Researcher: The target is ribonuclease M5, a 5S rRNA maturation enzyme from Aquificota: MELSSLKEWLQKLKESSQKEGVYTLVEGKRDLNKLKELGVKNIYPIKGKRFYDILEDLENAHLVIILTDLDKQGEKMYKKLSFILEREGVPVEGRFREKLKEIGIKHIEDIPVRSEDVSKENNTLS

The starting binder is a nanobody, numbered sequentially along its chain: EVQLVESGGGVVQPGGSLRLSCVASRISFRIQSVAWYRQTPGNQRDWLATIFIDGDKYYADSVKGRFTVSRDNAKNTVYLQMNSLRPEDTALYYCRDSTVGYWGQGTLVTVSS

Computed backbone of the complex, before any changes:
Amino acid sequence: MELSSLKEWLQKLKESSQKEGVYTLVEGKRDLNKLKELGVKNIYPIKGKRFYDILEDLENAHLVIILTDLDKQGEKMYKKLSFILEREGVPVEGRFREKLKEIGIKHIEDIPVRSEDVSKENNTLS
Amino acid sequence: EVQLVESGGGVVQPGGSLRLSCVASRISFRIQSVAWYRQTPGNQRDWLATIFIDGDKYYADSVKGRFTVSRDNAKNTVYLQMNSLRPEDTALYYCRDSTVGYWGQGTLVTVSS
Repeated sequence: MELSSLKEWLQKLKESSQKEGVYTLVEGKRDLNKLKELGVKNIYPIKGKRFYDILEDLENAHLVIILTDLDKQGEKMYKKLSFILEREGVPVEGRFREKLKEIGIKHIEDIPVRSEDVSKENNTLS
Repeated sequence: EVQLVESGGGVVQPGGSLRLSCVASRISFRIQSVAWYRQTPGNQRDWLATIFIDGDKYYADSVKGRFTVSRDNAKNTVYLQMNSLRPEDTALYYCRDSTVGYWGQGTLVTVSS
């Protein structure tokens, strides 16, 4: 479940993130750097931004993935962003966040999957 | 593989009420957070309401005060109570769980005299 499920999670997240109009919201720079290292595209760190600024930046979005941390504060943020985006006609994809909850991961920066997804003997080849 | 199944649609007179249900196709799947939508021909799906697993709720302005979303976690079921129905509420109604990526078949609500 955990590692193989996280491999599928990452593969599907990467595929979704490459589609036009699909954006992935994270809390801060450490989360951004983690997902960037994993090959995820169109990542938006929300720290320090107002909700209305986020909506303006995402005006051409037709799907938003929200990966705030899975603690109480991150859940509150997820609900608020979901409400605001859905009210503005922008659908929210919750499948990726809920899978991390199911596995028990609390913080995006702690996701234990690597983009190579291979043993160390070949991890330097691109 | 899990689908959400909508039910409870039908024909009702203006001013009437209907209660829609949203259940999982598998008993072992616990419904997480559910959003209700409706769609008329030629239009995009309109968001109506969301209920989160802890019971927090949000509504679109167009249905606030008339529609109520609720959940019964023991029955693994989410409901949409629709009151004071109007002809413009006629639509195909869907529920969507945040962890299920597919739309169901929907349940048709027709409000006509």

Where do they meet?

Modeller: Mainly along a target helix bearing Y78, K79, F83, E86 and R87, and the stretch from V92 to E98. The binder's CDR2 and framework face the helix, while CDR3 follows that stretch. Structures and outcomes here all come from computation, with nothing measured experimentally. Each variant is built on and compared with the baseline, the best design so far.

Researcher: What do F52→H, D54→Y and Y58→G do together in CDR2?

Modeller: The variant is a poorer predicted binder. In the baseline, F52 rests against the target's Y78 and K79, D54 forms a salt bridge with K79, and Y58 covers F83. The changes remove an acid and much hydrophobic surface. No reliable pose emerges, so their effects can't be separated.

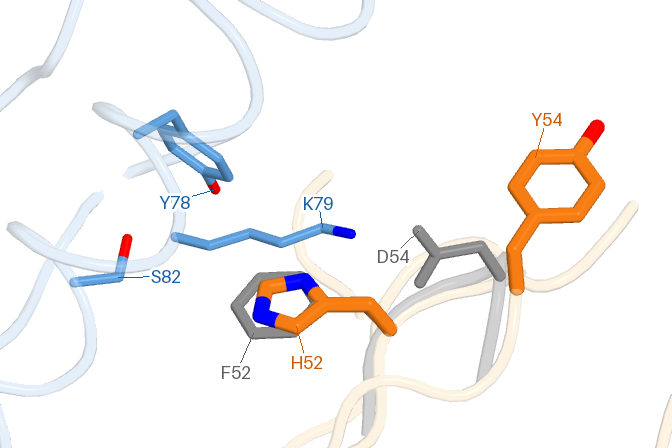
F52→H and D54→Y overlaid on the baseline pose near target Y78, K79 and S82, with old side chains gray, new ones orange and target residues blue. Here and below, any dashes link polar atoms that lie close in one sampled model; the text follows the consensus of the predictions, so the two can differ.

Researcher: And S98→Q, in CDR3?

Modeller: It performs about the same in silico and is not kept. The binder's S98 makes a backbone hydrogen bond with target G94. With glutamine the nanobody sits differently, and Q98 lies against target I103 instead.

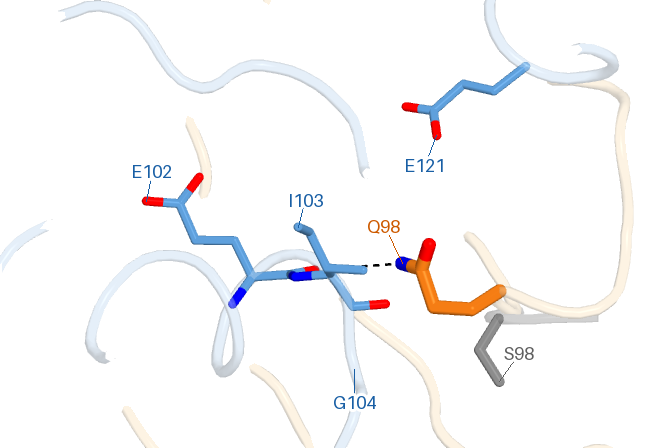
S98→Q near target E102, I103, G104 and E121, with the old binder overlaid on the new pose.

Researcher: How about F52→I, Y58→W and T99→Q?

Modeller: That combination underperforms in silico. It replaces the rings lying on the target's Y78, K79 and F83, along with the CDR3 threonine touching target E98. The new side chains may fit these surfaces less well, but the pose is too uncertain to say.

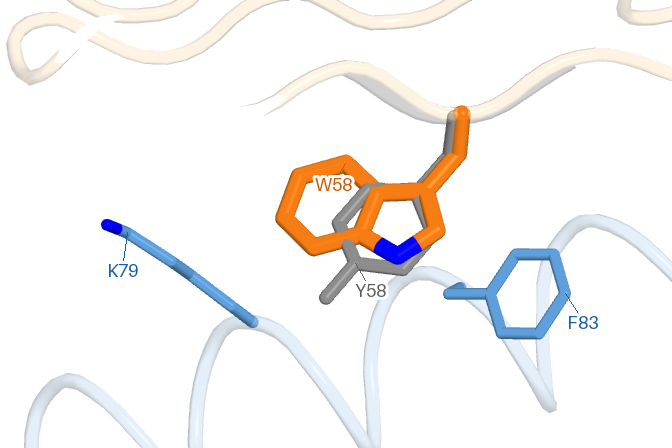
Y58→W overlaid on the baseline pose beside target K79 and F83.

Researcher: What happens with V100→Y in CDR3?

Modeller: This is a better predicted binder and becomes the baseline. V100 has no steady contact, and the tyrosine only grazes target E98. Around it, the backbone bond to target G94 passes from binder S98 to T99, and S98 gains a hydrogen bond to target E86 while framework Y37 loses its own. The benefit may come from resettling the loop.

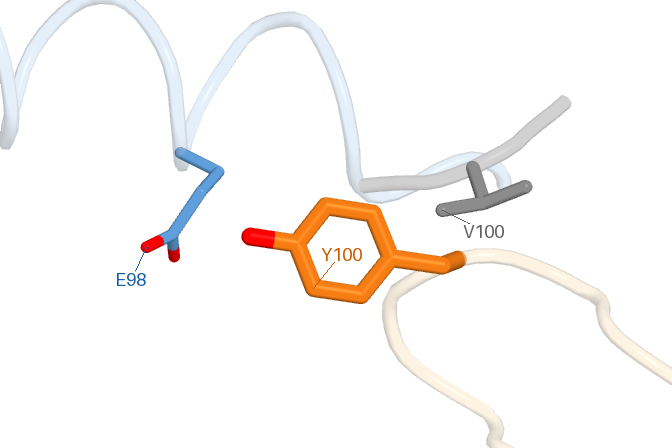
V100→Y beside target E98.

Researcher: What about A35→Y in CDR1 with D54→W?

Modeller: Together they make a much poorer predicted binder. A35 just brushes target E86, and D54 pairs with K79. Tyrosine could crowd the first spot, and tryptophan cannot form the salt bridge, though no dependable pose is available to confirm either explanation.

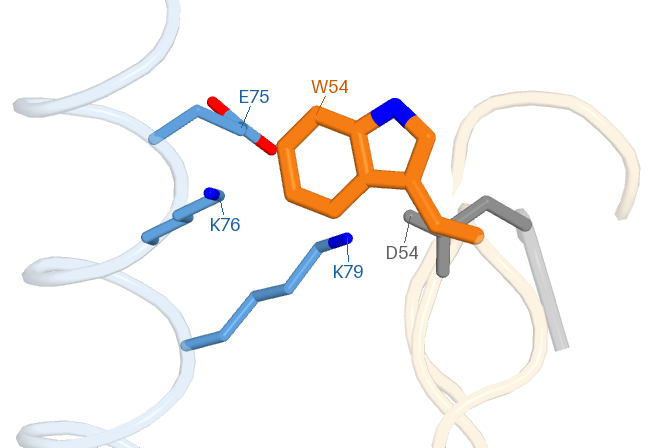
D54→W overlaid on the baseline pose near target E75, K76 and K79.

Researcher: Suppose we combine F52→H, D56→K and S98→G.

Modeller: The variant underperforms badly in silico, with no convincing placement. F52 leans on target K79, and CDR2's D56 forms a salt bridge with it, so lysine there could turn attraction into repulsion. Glycine also removes the hydroxyl S98 offers target E86.

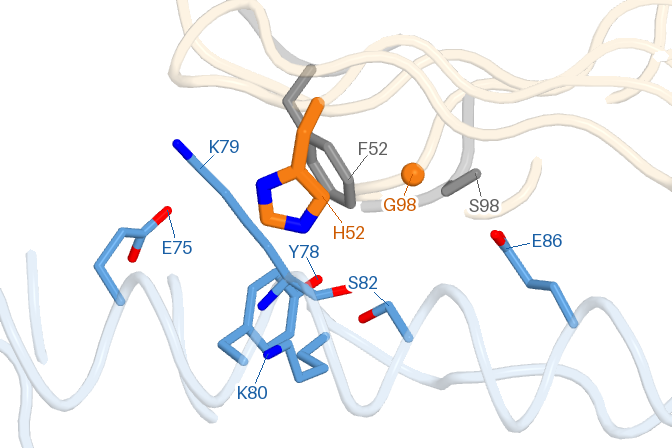
F52→H and S98→G overlaid on the baseline pose among target E75, Y78, K79, K80, S82 and E86.

Researcher: And D56→S, Y59→D and T99→V?

Modeller: A poorer predicted binder results. The baseline has D56 paired with target K79, CDR2's Y59 at the edge of F83, and T99 bonded through its backbone to G94. Valine could in principle keep a backbone bond, but the pose is unresolved and the cause unclear.

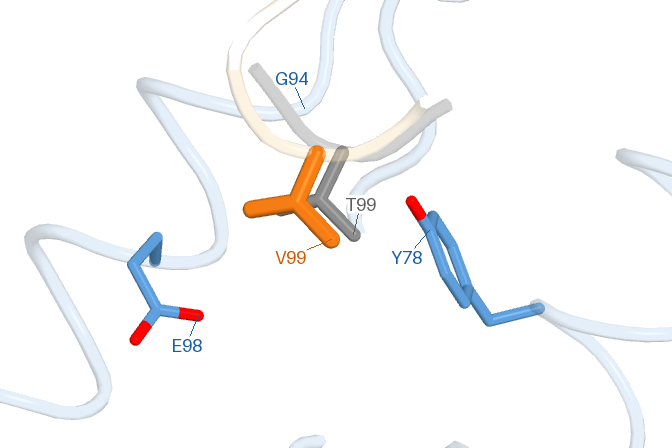
T99→V overlaid on the baseline pose near target Y78, G94 and E98.

Researcher: How do T50→N, Y58→L and R96→V fare?

Modeller: In silico they underperform by a wide margin. CDR2's T50 hydrogen-bonds to target E86, while CDR3's R96 forms a salt bridge with E86 and bonds to the V92 backbone. Valine's side chain can do neither, and leucine replaces the ring on F83. Any of these could explain why no firm pose remains.

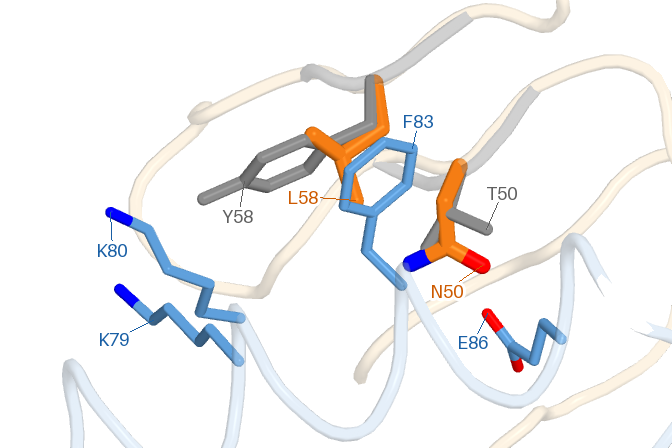
Y58→L and T50→N overlaid on the baseline pose near target K79, K80, F83 and E86.

Researcher: What of F52→Y with D54→S?

Modeller: The pair gives a far poorer predicted binder, with an uncertain pose. Both original residues engage target K79. Tyrosine keeps the ring but adds a hydroxyl needing room and a partner, while serine gives up the charge. Either might be responsible.

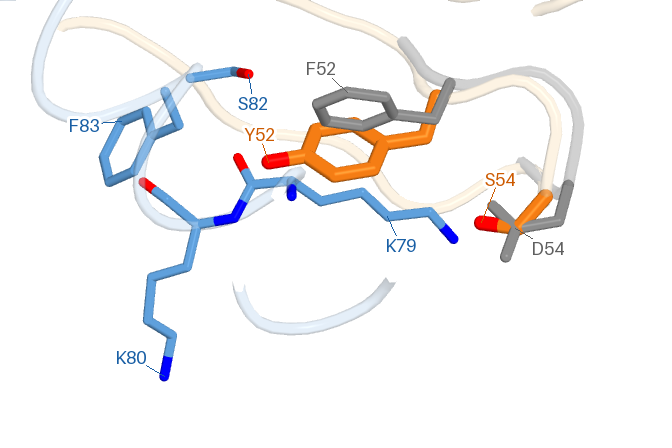
F52→Y and D54→S overlaid on the baseline pose near target K79, K80, S82 and F83.

Researcher: And F52→V alone?

Modeller: It underperforms severely in silico, and the nanobody no longer settles into a clear position. Phenylalanine lays a broad face against target K79, whose side chain is largely hydrocarbon. Valine is hydrophobic too, so size and shape probably matter here.

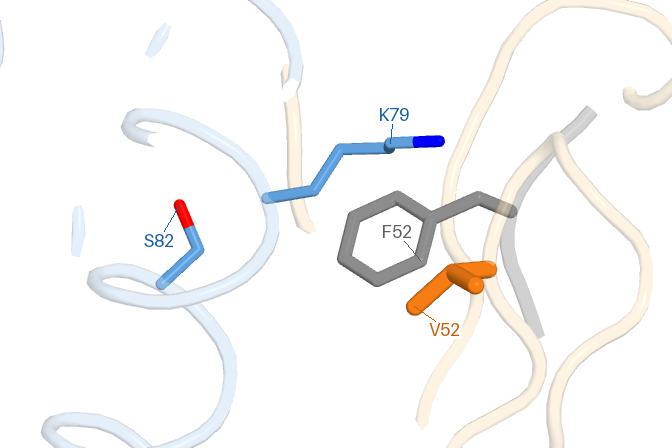
F52→V beside target K79 and S82.

Researcher: What comes of D56→K, Y58→F and T99→K?

Modeller: They yield a much poorer predicted binder. A positive charge replaces the acid facing target K79, the ring on F83 loses its hydroxyl, and a long side chain replaces the threonine bonded to G94. Repulsion from K79 is plausible, but unproven without a trustworthy pose.

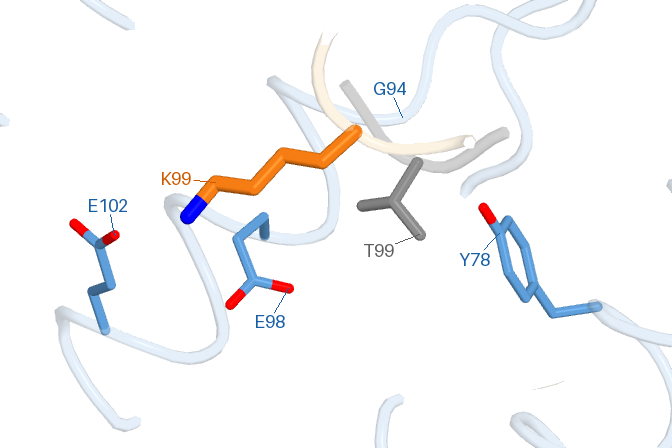
T99→K overlaid on the baseline pose near target Y78, G94, E98 and E102.

Researcher: What does T99→D do by itself?

Modeller: The variant underperforms sharply in silico and has no reliable pose. T99 bonds to target G94 through its backbone, yet its side chain evidently matters. Threonine's branched shape may support that backbone arrangement, and aspartate also brings negative charge near target E98.

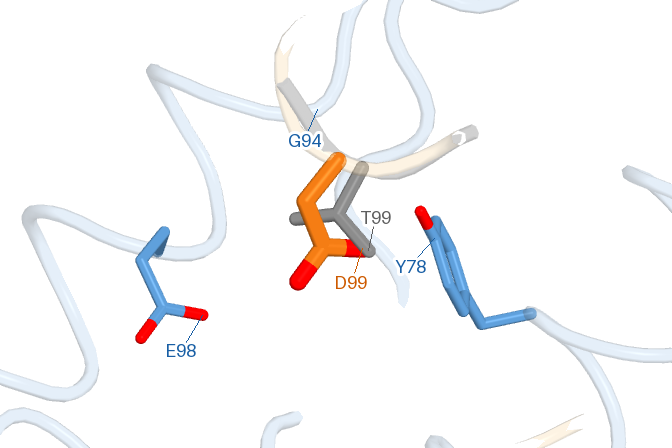
T99→D overlaid on the baseline pose near target Y78, G94 and E98.

Researcher: And F52→I with R96→K?

Modeller: That is a far poorer predicted binder. Isoleucine removes the ring from target K79. Lysine keeps R96's charge but lacks the broad guanidinium group that can link target E86 and the V92 backbone. With the pose in doubt, neither change can be singled out.

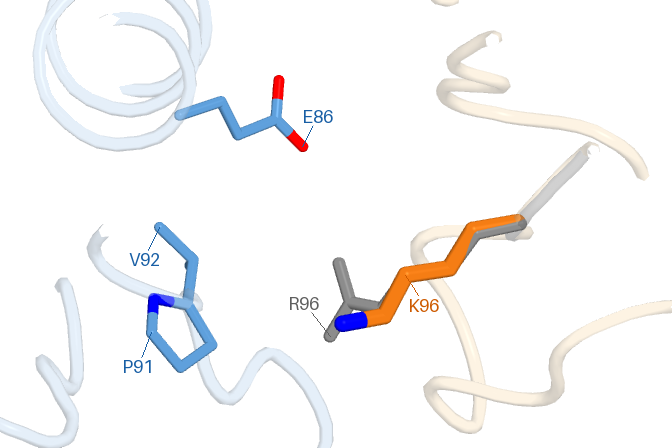
R96→K overlaid on the baseline pose near target E86, P91 and V92.

Researcher: How about Q32→R in CDR1 with D56→T?

Modeller: This variant strongly outperforms the baseline in silico and replaces it. Q32 has no steady contact, whereas arginine reaches target E98 for a salt bridge. T56 trades aspartate's salt bridge with K79 for a hydrogen bond and close packing, so that position can do without a charge. The binder's F52 also regains Y78, S98 recovers its backbone bond to G94, and T99 touches target E98. The two changes share the credit.

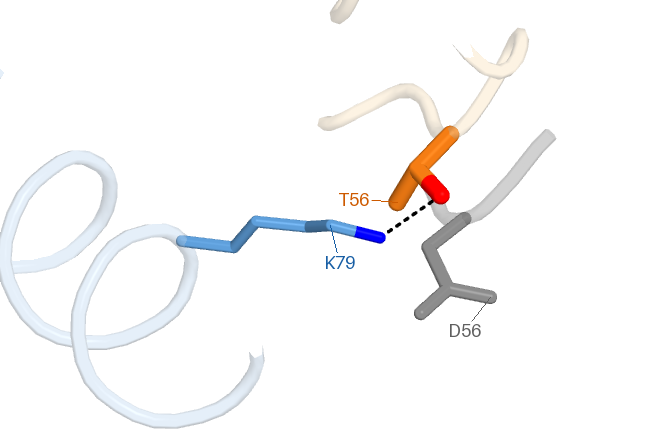
D56→T beside target K79.

Researcher: What about S98→E?

Modeller: It makes a much poorer predicted binder. Serine bonds to target E86 and the G94 backbone. The glutamate, in a different pose, pairs with target R95 but also sits close to the target's own E98. Lost bonds and like charges probably outweigh the new salt bridge.

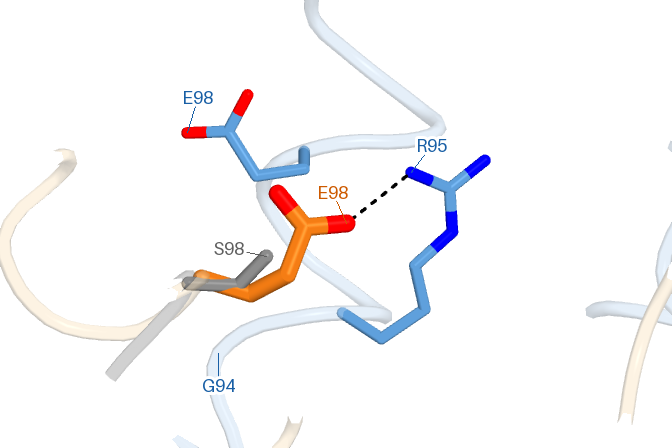
S98→E near target G94, R95 and E98, with the old binder overlaid on the new pose.

Researcher: And S98→K?

Modeller: On this baseline it underperforms heavily in silico. Lysine might seem a natural replacement for a serine bonded to target E86, but no credible pose forms, and the contacts don't explain why.

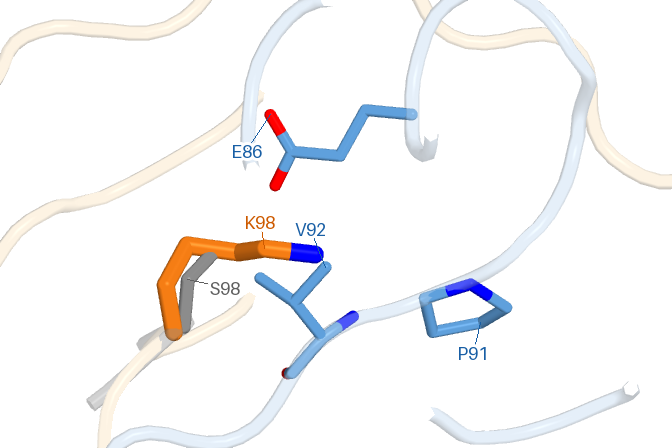
S98→K overlaid on the baseline pose near target E86, P91 and V92.

Researcher: What if S98→K comes with F29→Y and S33→D in CDR1?

Modeller: The result is a better predicted binder, and the new baseline. K98 keeps serine's backbone bond to G94, lies along target E86 in a salt bridge, and hydrogen-bonds to S82. Position 33, previously without steady contact, now bonds to target Y78, despite the like charge of target E98 nearby. Position 29 has no lasting contact either way. The binder's T99 shifts from target E98 to R95, and Y100 loses a backbone bond to R95. Since lysine alone fares poorly, it seems to need one or both CDR1 changes.

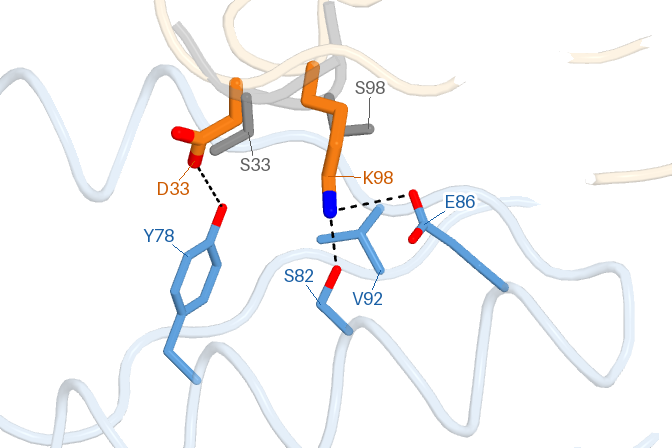
S98→K and S33→D among target Y78, S82, E86 and V92.

Researcher: How do Y58→K and K98→T turn out?

Modeller: They underperform greatly in silico, leaving the pose undefined. Y58 spans target K79 and F83, so lysine removes a ring and adds a potentially repulsive charge. Threonine cannot reproduce K98's salt bridge with E86 and may fall short of S82.

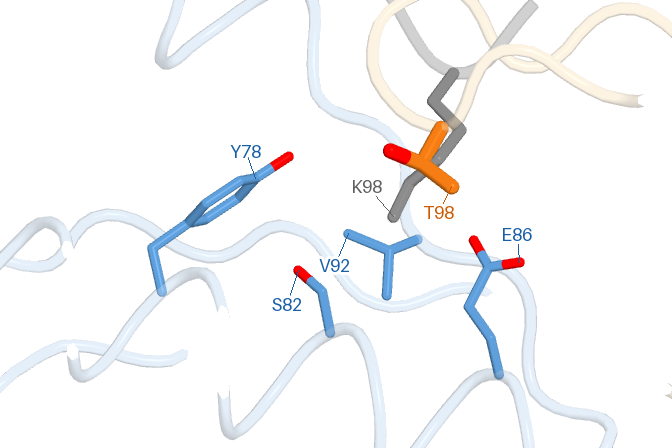
K98→T near target Y78, S82, E86 and V92.

Researcher: And K98→A with T99→S?

Modeller: This is a far poorer predicted binder, without a secure pose. Alanine gives up the side-chain bonds to target S82 and E86. T99 rests on R95 and pairs with the G94 and R95 backbone, and serine lacks its methyl group. Both losses may contribute.

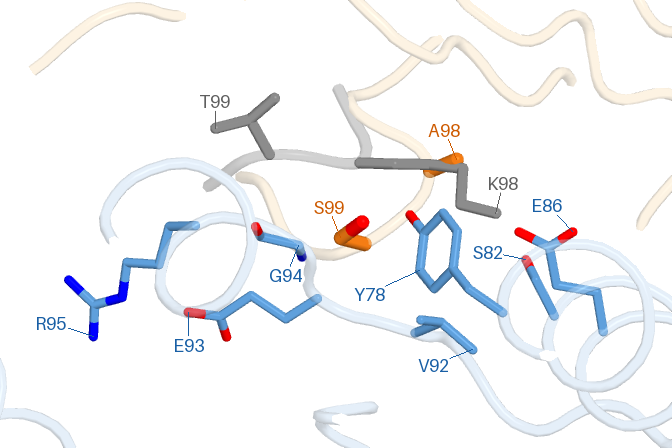
K98→A and T99→S overlaid on the baseline pose near target Y78, S82, E86, V92, E93, G94 and R95.

Researcher: Which design is best overall?

Modeller: The one carrying F29→Y, Q32→R, S33→D, D56→T, S98→K and V100→Y. It is a far better predicted binder than the start, with a confidently modelled interface: EVQLVESGGGVVQPGGSLRLSCVASRISYRIRDVAWYRQTPGNQRDWLATIFIDGTKYYADSVKGRFTVSRDNAKNTVYLQMNSLRPEDTALYYCRDKTYGYWGQGTLVTVSS

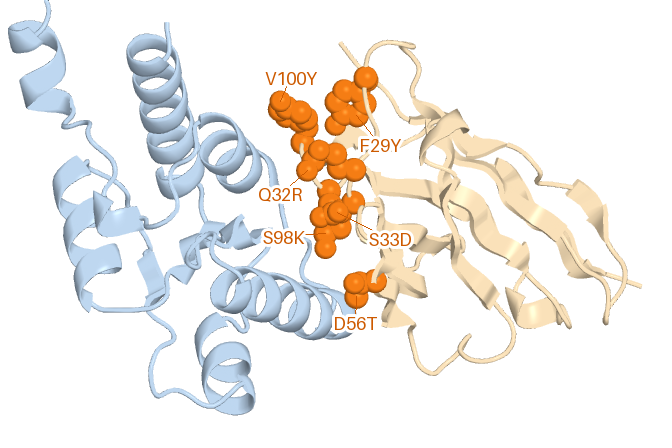
The final complex, with the target pale blue, the binder pale orange and side chains differing from the start as orange spheres.

Researcher: So what does this target want from a binder?

Modeller: The predictions favor aromatic cover for its helix: binder F52 over Y78, K79 and S82, Y58 over K79 and F83, and W47 over F83, E86 and R87. Target K79 also takes an acid at binder position 54 and a small polar partner, threonine, at 56.

The target's acids suit long basic side chains, with binder R32 at E98 and K98 at E86, where T50 adds a hydrogen bond. That lysine is favored only alongside Y29 and D33, the latter bonding to target Y78. In CDR3, R96 bonds to the target's V92 backbone, K98 and T99 pair with the backbone around G94, and Y100 lies against R95.

The predictions argue against shrinking F52 to valine or placing an acid at binder position 98 or 99. Lysine facing K79 and replacements of D54, Y58 or R96 also look unfavorable, though that evidence comes only from combined changes.